A helical minibinder against a phasin domain

The surface covered by the binder was a long, largely hydrophobic stretch of helices with polar and acidic side chains along its borders. It belonged to a phasin domain-containing protein from Gammaproteobacteria incertae sedis. All structures and binding outcomes described here came from computation, and none was measured.

Target sequence: MKDPKANLELFKEFGINGYESMRSLAEINLRTWEQLLEKQMNAFGLLVDTGIEQLSVSSKTSDPKELLSSQIALSKTFGESLAGSSRDAVNLATQASNEYRSWLESGISTFNSKVKAAADEVMKS

Starting binder, 65 residues: SSPFEQQESTNIGMALLVRMFLAKANGDEEKLEETKRMFREHVEHMPASPKIIEQNISIRDRILA

A model of the two together, with the target as the first chain:
């Protein structure tokens, strides 16, 4: 029969490794979120620049109907950009949830392997 | 701050910038000045990386140029 202290130390090591894995996953997810947000802001800025140029072209016309049409088109373009950013946020949240589940499954697999190794040593004796 | 707080903060910033752009495009000076104040207060308190804050400020400056 193997030393009960050795089994306790395996459980402690699993707990410590699980903590460090959870912390590492949280740090990776935070950087991923920040990078995605930076890309969204960059894309949004390019759309604003396009809108600014279009407004400049429209301000050179005296036709109020054309100016109103341009403002409506720009408003629609900005609305679609905001909707796209919202969909990207949902997709990122889904991906982060999947990564968390994968981390848990890996931790459970590691725990089971350590328990199996301990059980195998007991059976040798 | 949580990733959801950062996304919400970024969405609010973009919404304020859209409102600012439309106010300037429509010549609505009262709404423009109100939105500039709201944007300044938002940027001062937004839970975001320095780069995202810089991007928000850069876009405002281009709108107002």
């Amino acid at each position: 029969m193997k030393d009960p202290k050795a089994n306790l130390e395996l459980f402690k090591e699993f707990g410590i490794n699980g903590y460090e894995s959870m912390r590492s996953l949280a740090e990776i997810n935070l950087r991923t979120w920040e990078q995605l947000l930076e890309k969204q802001m960059n894309a949004f800025g390019l759309l604003v620049d396009t809108g600014i140029e279009q407004l400049s072209v429209s301000s050179k016309t005296s036709d109020p109907k054309e100016l109103l049409s341009s403002q409506i088109a720009l408003s629609k373009t900005f609305g679609e950009s905001l909707a796209g950013s919202s969909r990207d946020a949902v997709n990122l949240a889904t991906q982060a949830s999947n990564e968390y589940r994968s981390w848990l499954e890996s931790g459970i697999s590691t725990f089971n392997s350590k328990v199996k190794a301990a059980a195998d040593e007991v059976m040798k004796s | 701050s949580s990733p959801f707080e950062q996304q919400e903060s970024t969405n609010i910033g973009m919404a304020l910038l859209v409102r600012m752009f439309l106010a300037k495009a429509n010549g609505d000076e009262e709404k423009l000045e109100e939105t500039k104040r709201m944007f300044r207060e938002h940027v001062e308190h937004m839970p975001a990386s320095p780069k995202i804050i810089e991007q928000n400020i850069s876009i405002r400056d281009r709108i107002l140029a």

The binder's first helix ran from target Trp33 past Phe44 to Leu55 and Phe78, while its third lay along target Glu38, Met41, Val48 and Asp49. Each design was made from, and compared with, the incumbent, the best design up to that point.

The first design carried L17K, replacing a binder leucine that rested on target Phe44. This lowered predicted binding, and the incumbent stayed. No reliable pose emerged, but a charged amine was probably a poor substitute for hydrocarbon at this site.

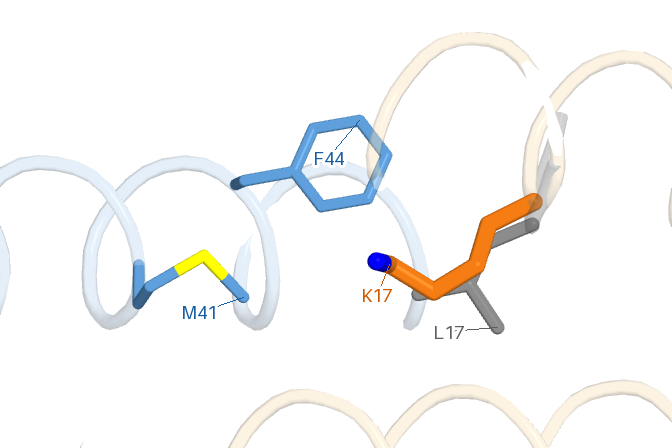
L17K beside target Met41 and Phe44, with the old side chain gray, the new one orange and target residues blue. Throughout, dashed lines are the polar contacts of just the one model drawn; the discussion ignores those that don't recur across predictions.

L22Q replaced a binder leucine that only grazed target Ser75. The model pointed to a loss in affinity, and the replacement was dropped. The pose was uncertain, though an amide may have been too polar for a site near target Phe78.

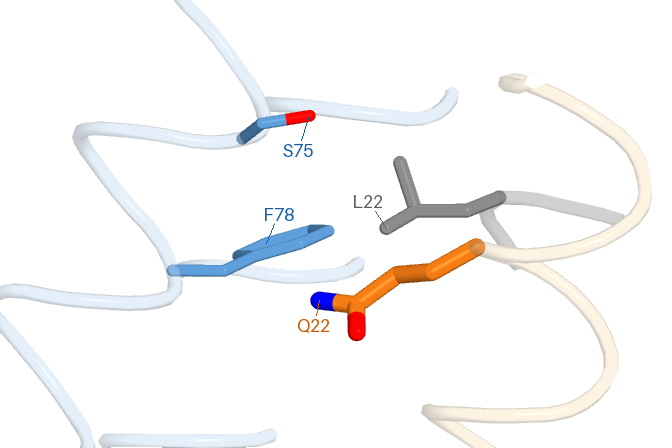
L22Q laid onto the earlier pose, near target Ser75 and Phe78.

L22F put a ring in place of the same leucine at the edge of target Ser75. It greatly improved predicted binding and became the incumbent. Binder Phe22 lay against target Gln71, Leu74, Ser75 and Phe78, apparently filling space that leucine had left open. Elsewhere, binder Arg62 gained a hydrogen bond to the backbone of target Gly45.

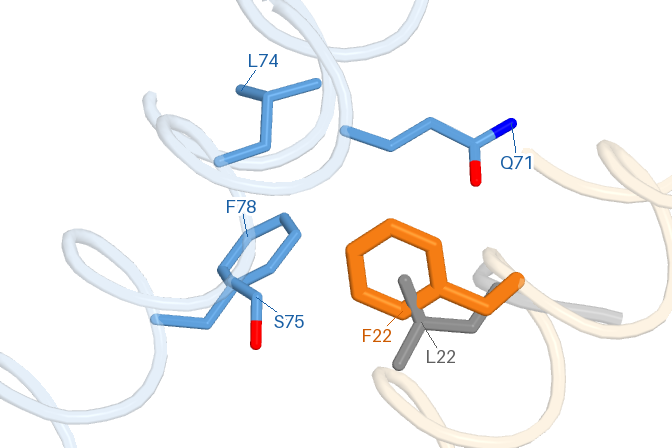
L22F with target Gln71, Leu74, Ser75 and Phe78.

Q7F and R62K came together. Binder Gln7 had touched target Leu37 and Ala89 and hydrogen-bonded to Gln40, while binder Arg62 had bonded to the Gly45 backbone and formed a salt bridge with Asp49. Computed engagement fell below that of the incumbent, which was retained. In a shifted pose, Phe7 met target Trp33 and Ala89, and Lys62 kept the salt bridge, but both hydrogen bonds were gone. Either replacement could have been responsible.

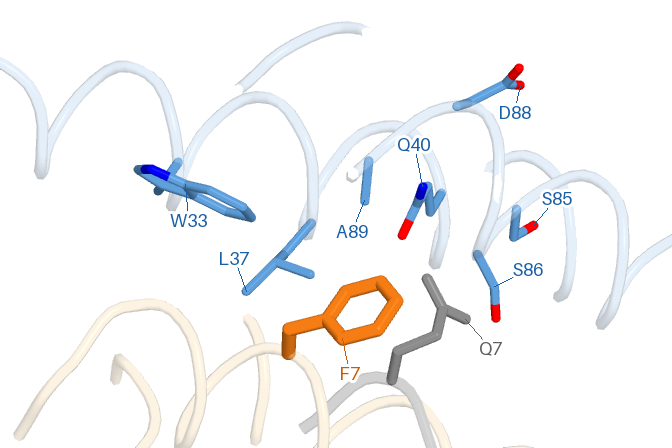
Q7F among target Trp33, Leu37, Gln40 and Ala89.

S49D and I63E altered a binder loop serine lying against target Glu34 and a binder isoleucine resting on target Val48. The pair lowered predicted binding sharply and was discarded. No dependable pose was found. One new carboxylate may have been repelled by the glutamate, and the other poorly solvated beside the valine.

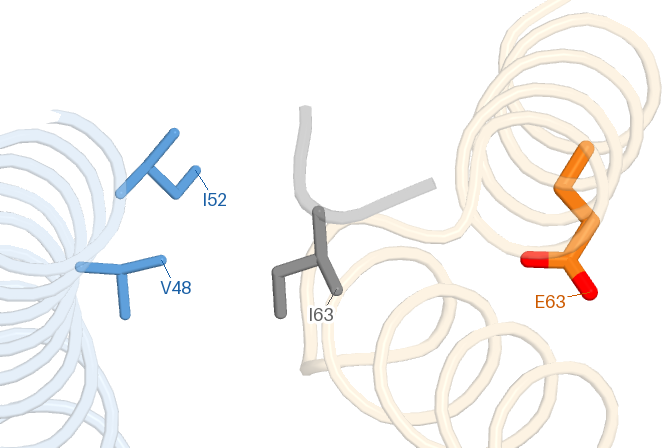
I63E laid onto the earlier pose, near target Val48 and Ile52.

The next design combined F4P, F22Y and R62E. Binder Phe4 had brushed target Ala93, Phe22 had occupied the patch around Leu74 and Phe78, and Arg62 had paired with Asp49. A large loss in affinity was predicted, leaving the incumbent in place. The pose was unresolved, and each change carried a risk: proline in a helix, a hydroxyl near nonpolar groups, and an acid facing an acid.

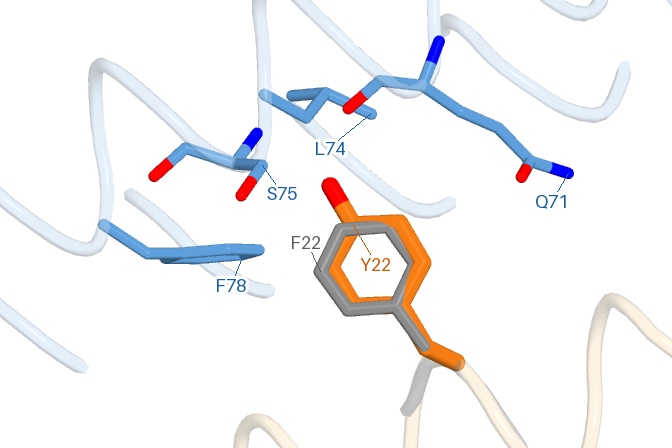
F22Y laid onto the earlier pose, with target Gln71, Leu74, Ser75 and Phe78.

M14Q, F22L and N26A changed a binder methionine lying on target Gln40, Met41, Phe44 and Leu82, the ring beside target Phe78, and an asparagine hydrogen-bonded to target Gln71. They greatly weakened modelled binding and were rejected. Gln14 kept the methionine's neighbors and bonded to Gln40, but Leu22 reached only Ser75, and Ala26 lost its bond. Undoing L22F probably accounted for part of the decline.

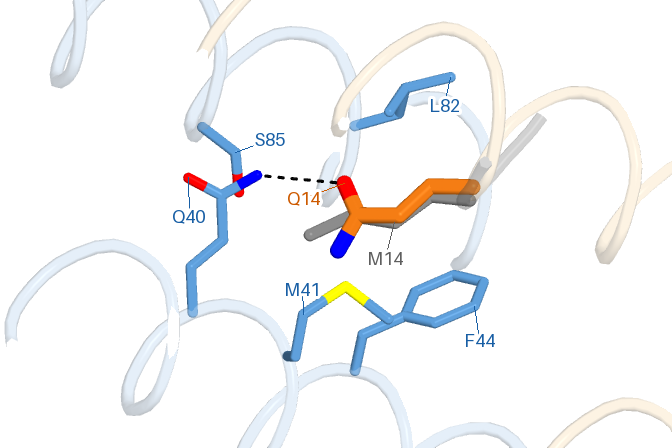
M14Q with target Gln40, Met41, Phe44 and Leu82.

R62N shortened the binder side chain that reached target Gly45 and Asp49. Computed engagement dropped far below the incumbent's, and arginine was kept. Although no pose could be trusted, a short, neutral asparagine could not form the salt bridge, which suggested that charge and reach mattered here.

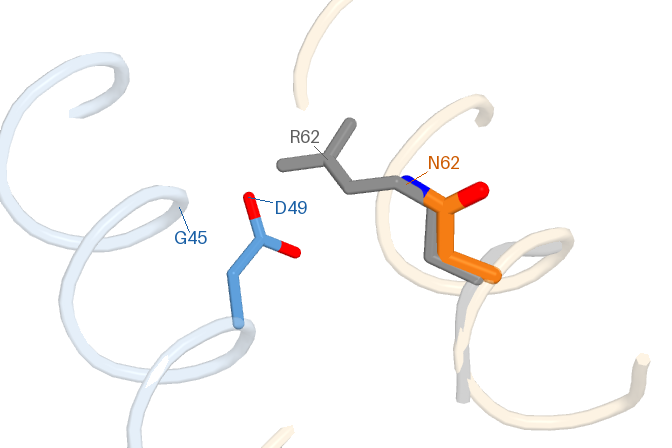
R62N laid onto the earlier pose, near target Gly45 and Asp49.

F4M, M14F and F22N replaced the binder's marginal contact with target Ala93, its methionine over Met41 and Phe44, and its ring against Leu74 and Phe78. Predicted binding fell steeply, and none was retained. The model settled on no pose. Trading the ring at 22 for a small amide was a plausible cause, although Phe14 may also have crowded its site.

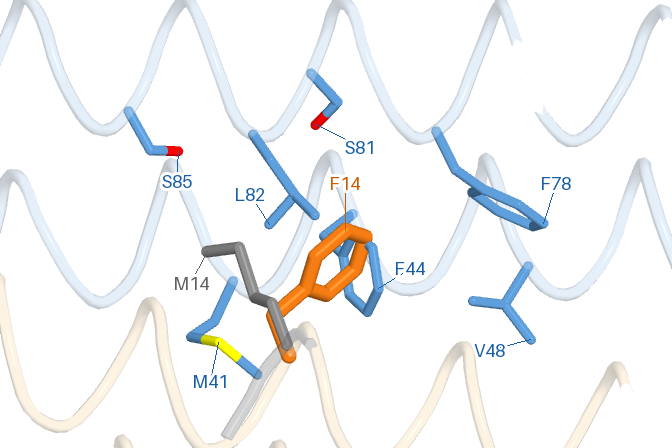
M14F laid onto the earlier pose, among target Met41, Phe44, Phe78 and Leu82.

Q55R and N56R involved neighbors on the binder's third helix. Gln55 had touched target Met41 and hydrogen-bonded to the Glu38 backbone, while Asn56 had skimmed Met41. The expected result was a large loss in affinity, so the incumbent stood. With no credible pose, it could only be supposed that two bulky cations fitted badly around the methionine.

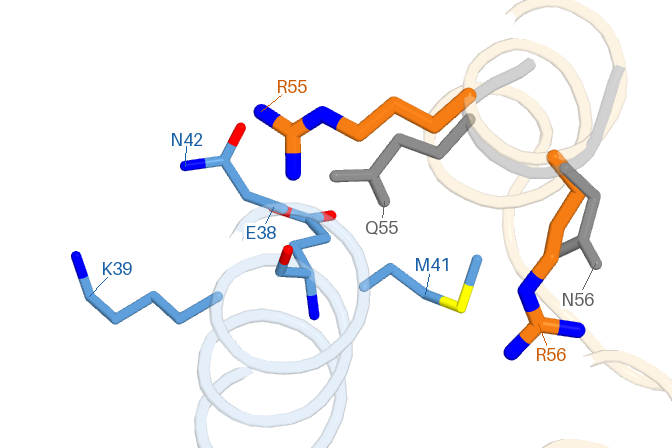
Q55R and N56R laid onto the earlier pose, near target Glu38, Met41 and Asn42.

A25L, I52L and Q55H followed. Binder Ala25 had lightly touched target Leu55 and Gln71, Ile52 had rested on Leu37 and Glu38, and Gln55 had bonded to the Glu38 backbone. The set greatly weakened predicted binding and was abandoned. Leu25 pressed closer to its neighbors, Leu52 moved from Glu38 to Met41, and His55 bonded to Asn42 instead. Binder Arg62 lost its Gly45 bond and its packing on Asp49, so the new contacts may have come at the cost of seating the third helix.

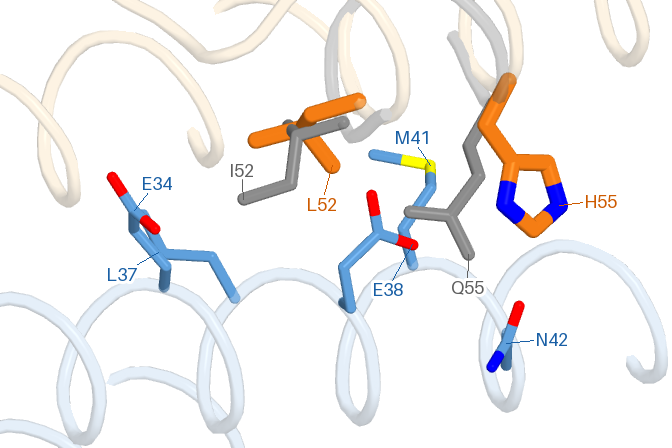
I52L and Q55H with target Leu37, Glu38, Met41 and Asn42.

Q7F was then made alone, replacing the binder glutamine that touched target Leu37 and Ala89 and bonded to Gln40. Modelled engagement was reduced, and the incumbent remained. The ring met target Trp33, Ser86 and Ala89 but gave up Leu37 and Gln40. A bulky aromatic seemed ill suited to this position, even without R62K.

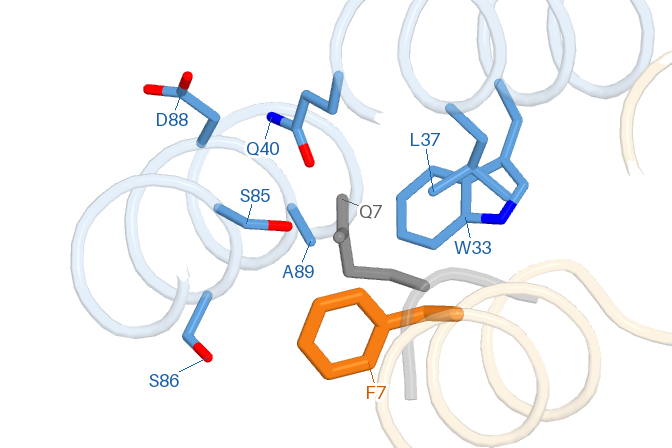
Q7F with target Trp33, Leu37, Gln40, Ser86 and Ala89.

V18T and F22L replaced a binder valine on target Phe44 and Phe78 and the ring that also lay on Phe78. They lowered predicted binding severely and were not kept. Thr18 scarcely reached Phe44, Leu22 held no stable contact, and binder Asn26 lost its bond to target Gln71. This end of the interface appeared to loosen, though the threonine's share could not be separated.

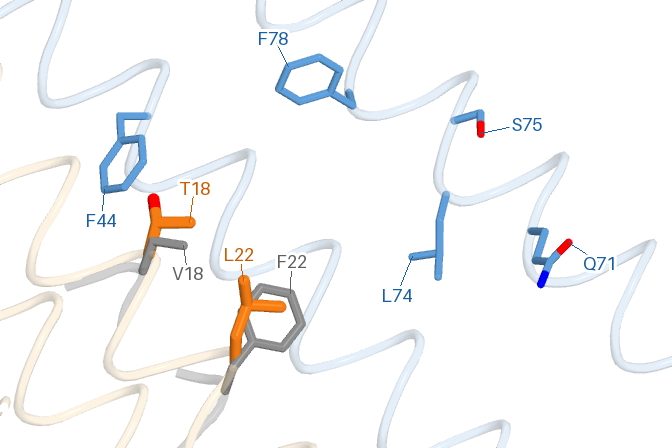
V18T and F22L with target Phe44, Gln71, Leu74, Ser75 and Phe78.

Q6L, Q55Y and R62F changed a binder glutamine at the fringe of target Leu30, Glu34 and Leu37, along with the residues bonded to target Glu38 and Asp49. The prediction was a large loss in affinity, and the design was set aside. No firm pose was obtained. Removing the salt bridge probably contributed, as with R62N.

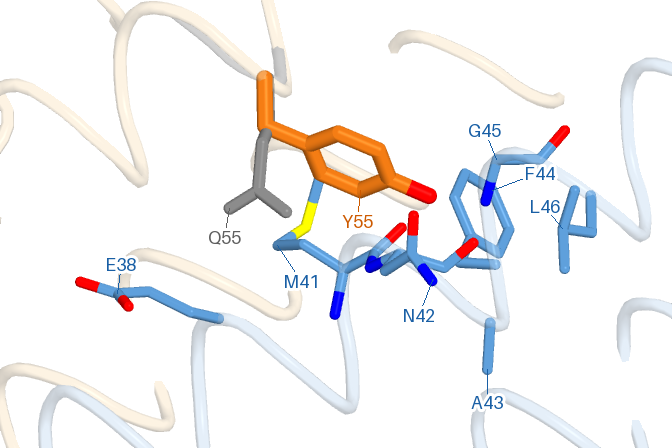
Q55Y laid onto the earlier pose, near target Glu38, Met41 and Asn42.

F21Y, I52K and I63T each made a hydrophobic binder residue more polar. Phe21 had sat among target Gly51, Ile52, Leu55, Leu74 and Phe78, while the binder's Ile52 had covered Leu37 and Glu38, and its Ile63 had covered Val48. Together they greatly weakened computed binding, and the incumbent held. The pose was undetermined, but burying polar groups against these surfaces was likely costly.

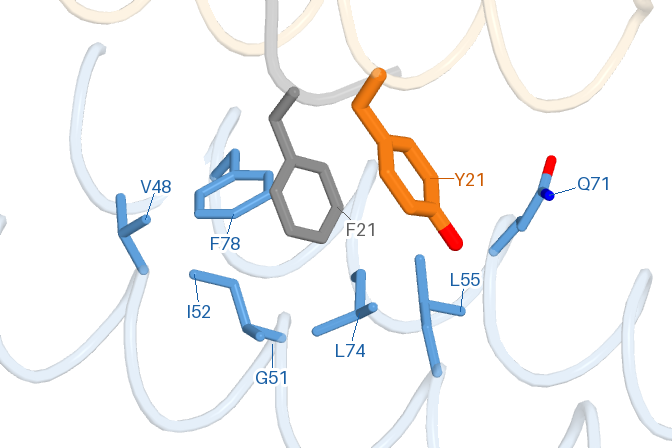
F21Y laid onto the earlier pose, among target Gly51, Ile52, Leu55, Leu74 and Phe78.

P3F, Q7A and M14K all lay in the first helix. Binder Pro3 had touched target Leu30 and Trp33, Gln7 had bonded to Gln40, and Met14 had lain across Gln40, Met41, Phe44 and Leu82. Predicted engagement improved, and this design became the incumbent. Phe3 spread over Trp33, Leu37 and Ala89, perhaps using room freed by Ala7, which made little contact. Lys14 laid its hydrocarbon stem on Met41, Phe44 and Leu82 and hydrogen-bonded to Ser85. The credit could not be divided, but the Gln40 bond was evidently dispensable in this combination.

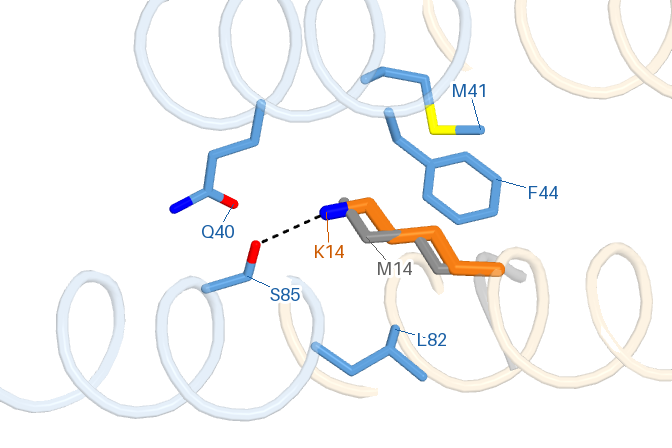
M14K with target Met41, Phe44, Leu82 and Ser85.

N11Q and F21L replaced a binder asparagine bonded to target Ser86 and the ring among target Gly51, Ile52, Leu55, Leu74 and Phe78. The pair raised predicted binding and was carried forward. The longer Gln11 kept the Ser86 bond and added one to the backbone of target Leu82. Leu21 retained Ile52, Leu55 and Phe78, while binder Phe22 and Ala25 settled onto Leu55. The added bond, the repacking or both may have helped.

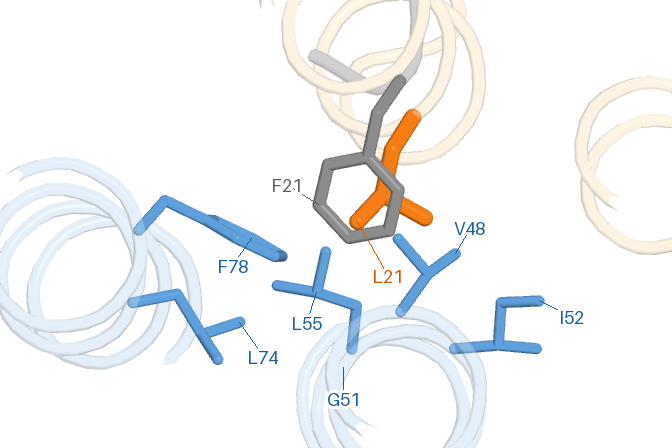
F21L among target Ile52, Leu55, Leu74 and Phe78.

This design was the best overall. It carried P3F, Q7A, N11Q, M14K, F21L and L22F, and its predicted binding was far better than that of the start, with a confidently modelled interface.

Final binder: SSFFEQAESTQIGKALLVRMLFAKANGDEEKLEETKRMFREHVEHMPASPKIIEQNISIRDRILA

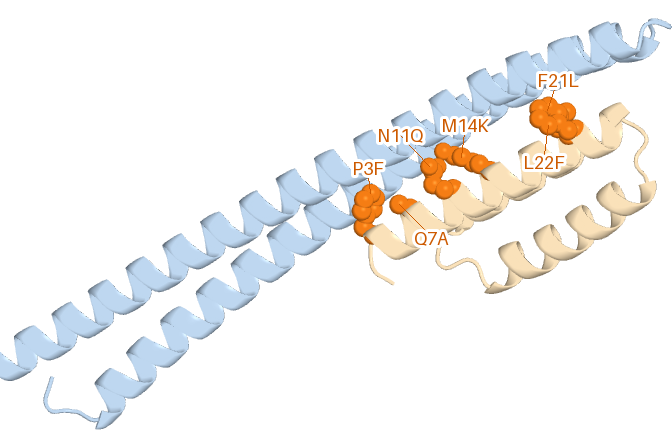
The final complex, with the target pale blue, the binder pale orange and side chains that differ from the start as orange spheres.

The predictions favored a hydrophobic core of binder positions 17, 18, 21 and 22 over target Phe44, Leu55 and Phe78, with phenylalanine at 22 the clearest single gain. On the third helix they favored arginine at 62 facing target Asp49, glutamine at 55, and isoleucines at 52, 59 and 63, although 59 was never varied. In combination only, they favored a ring at 3 with a small residue at 7, leucine at 21, and long hydrogen-bonding side chains at 11 and 14 reaching target Ser86 and Ser85. They argued against lysine at 17, polar groups at 22, phenylalanine at 7, and any loss of the positive charge at 62.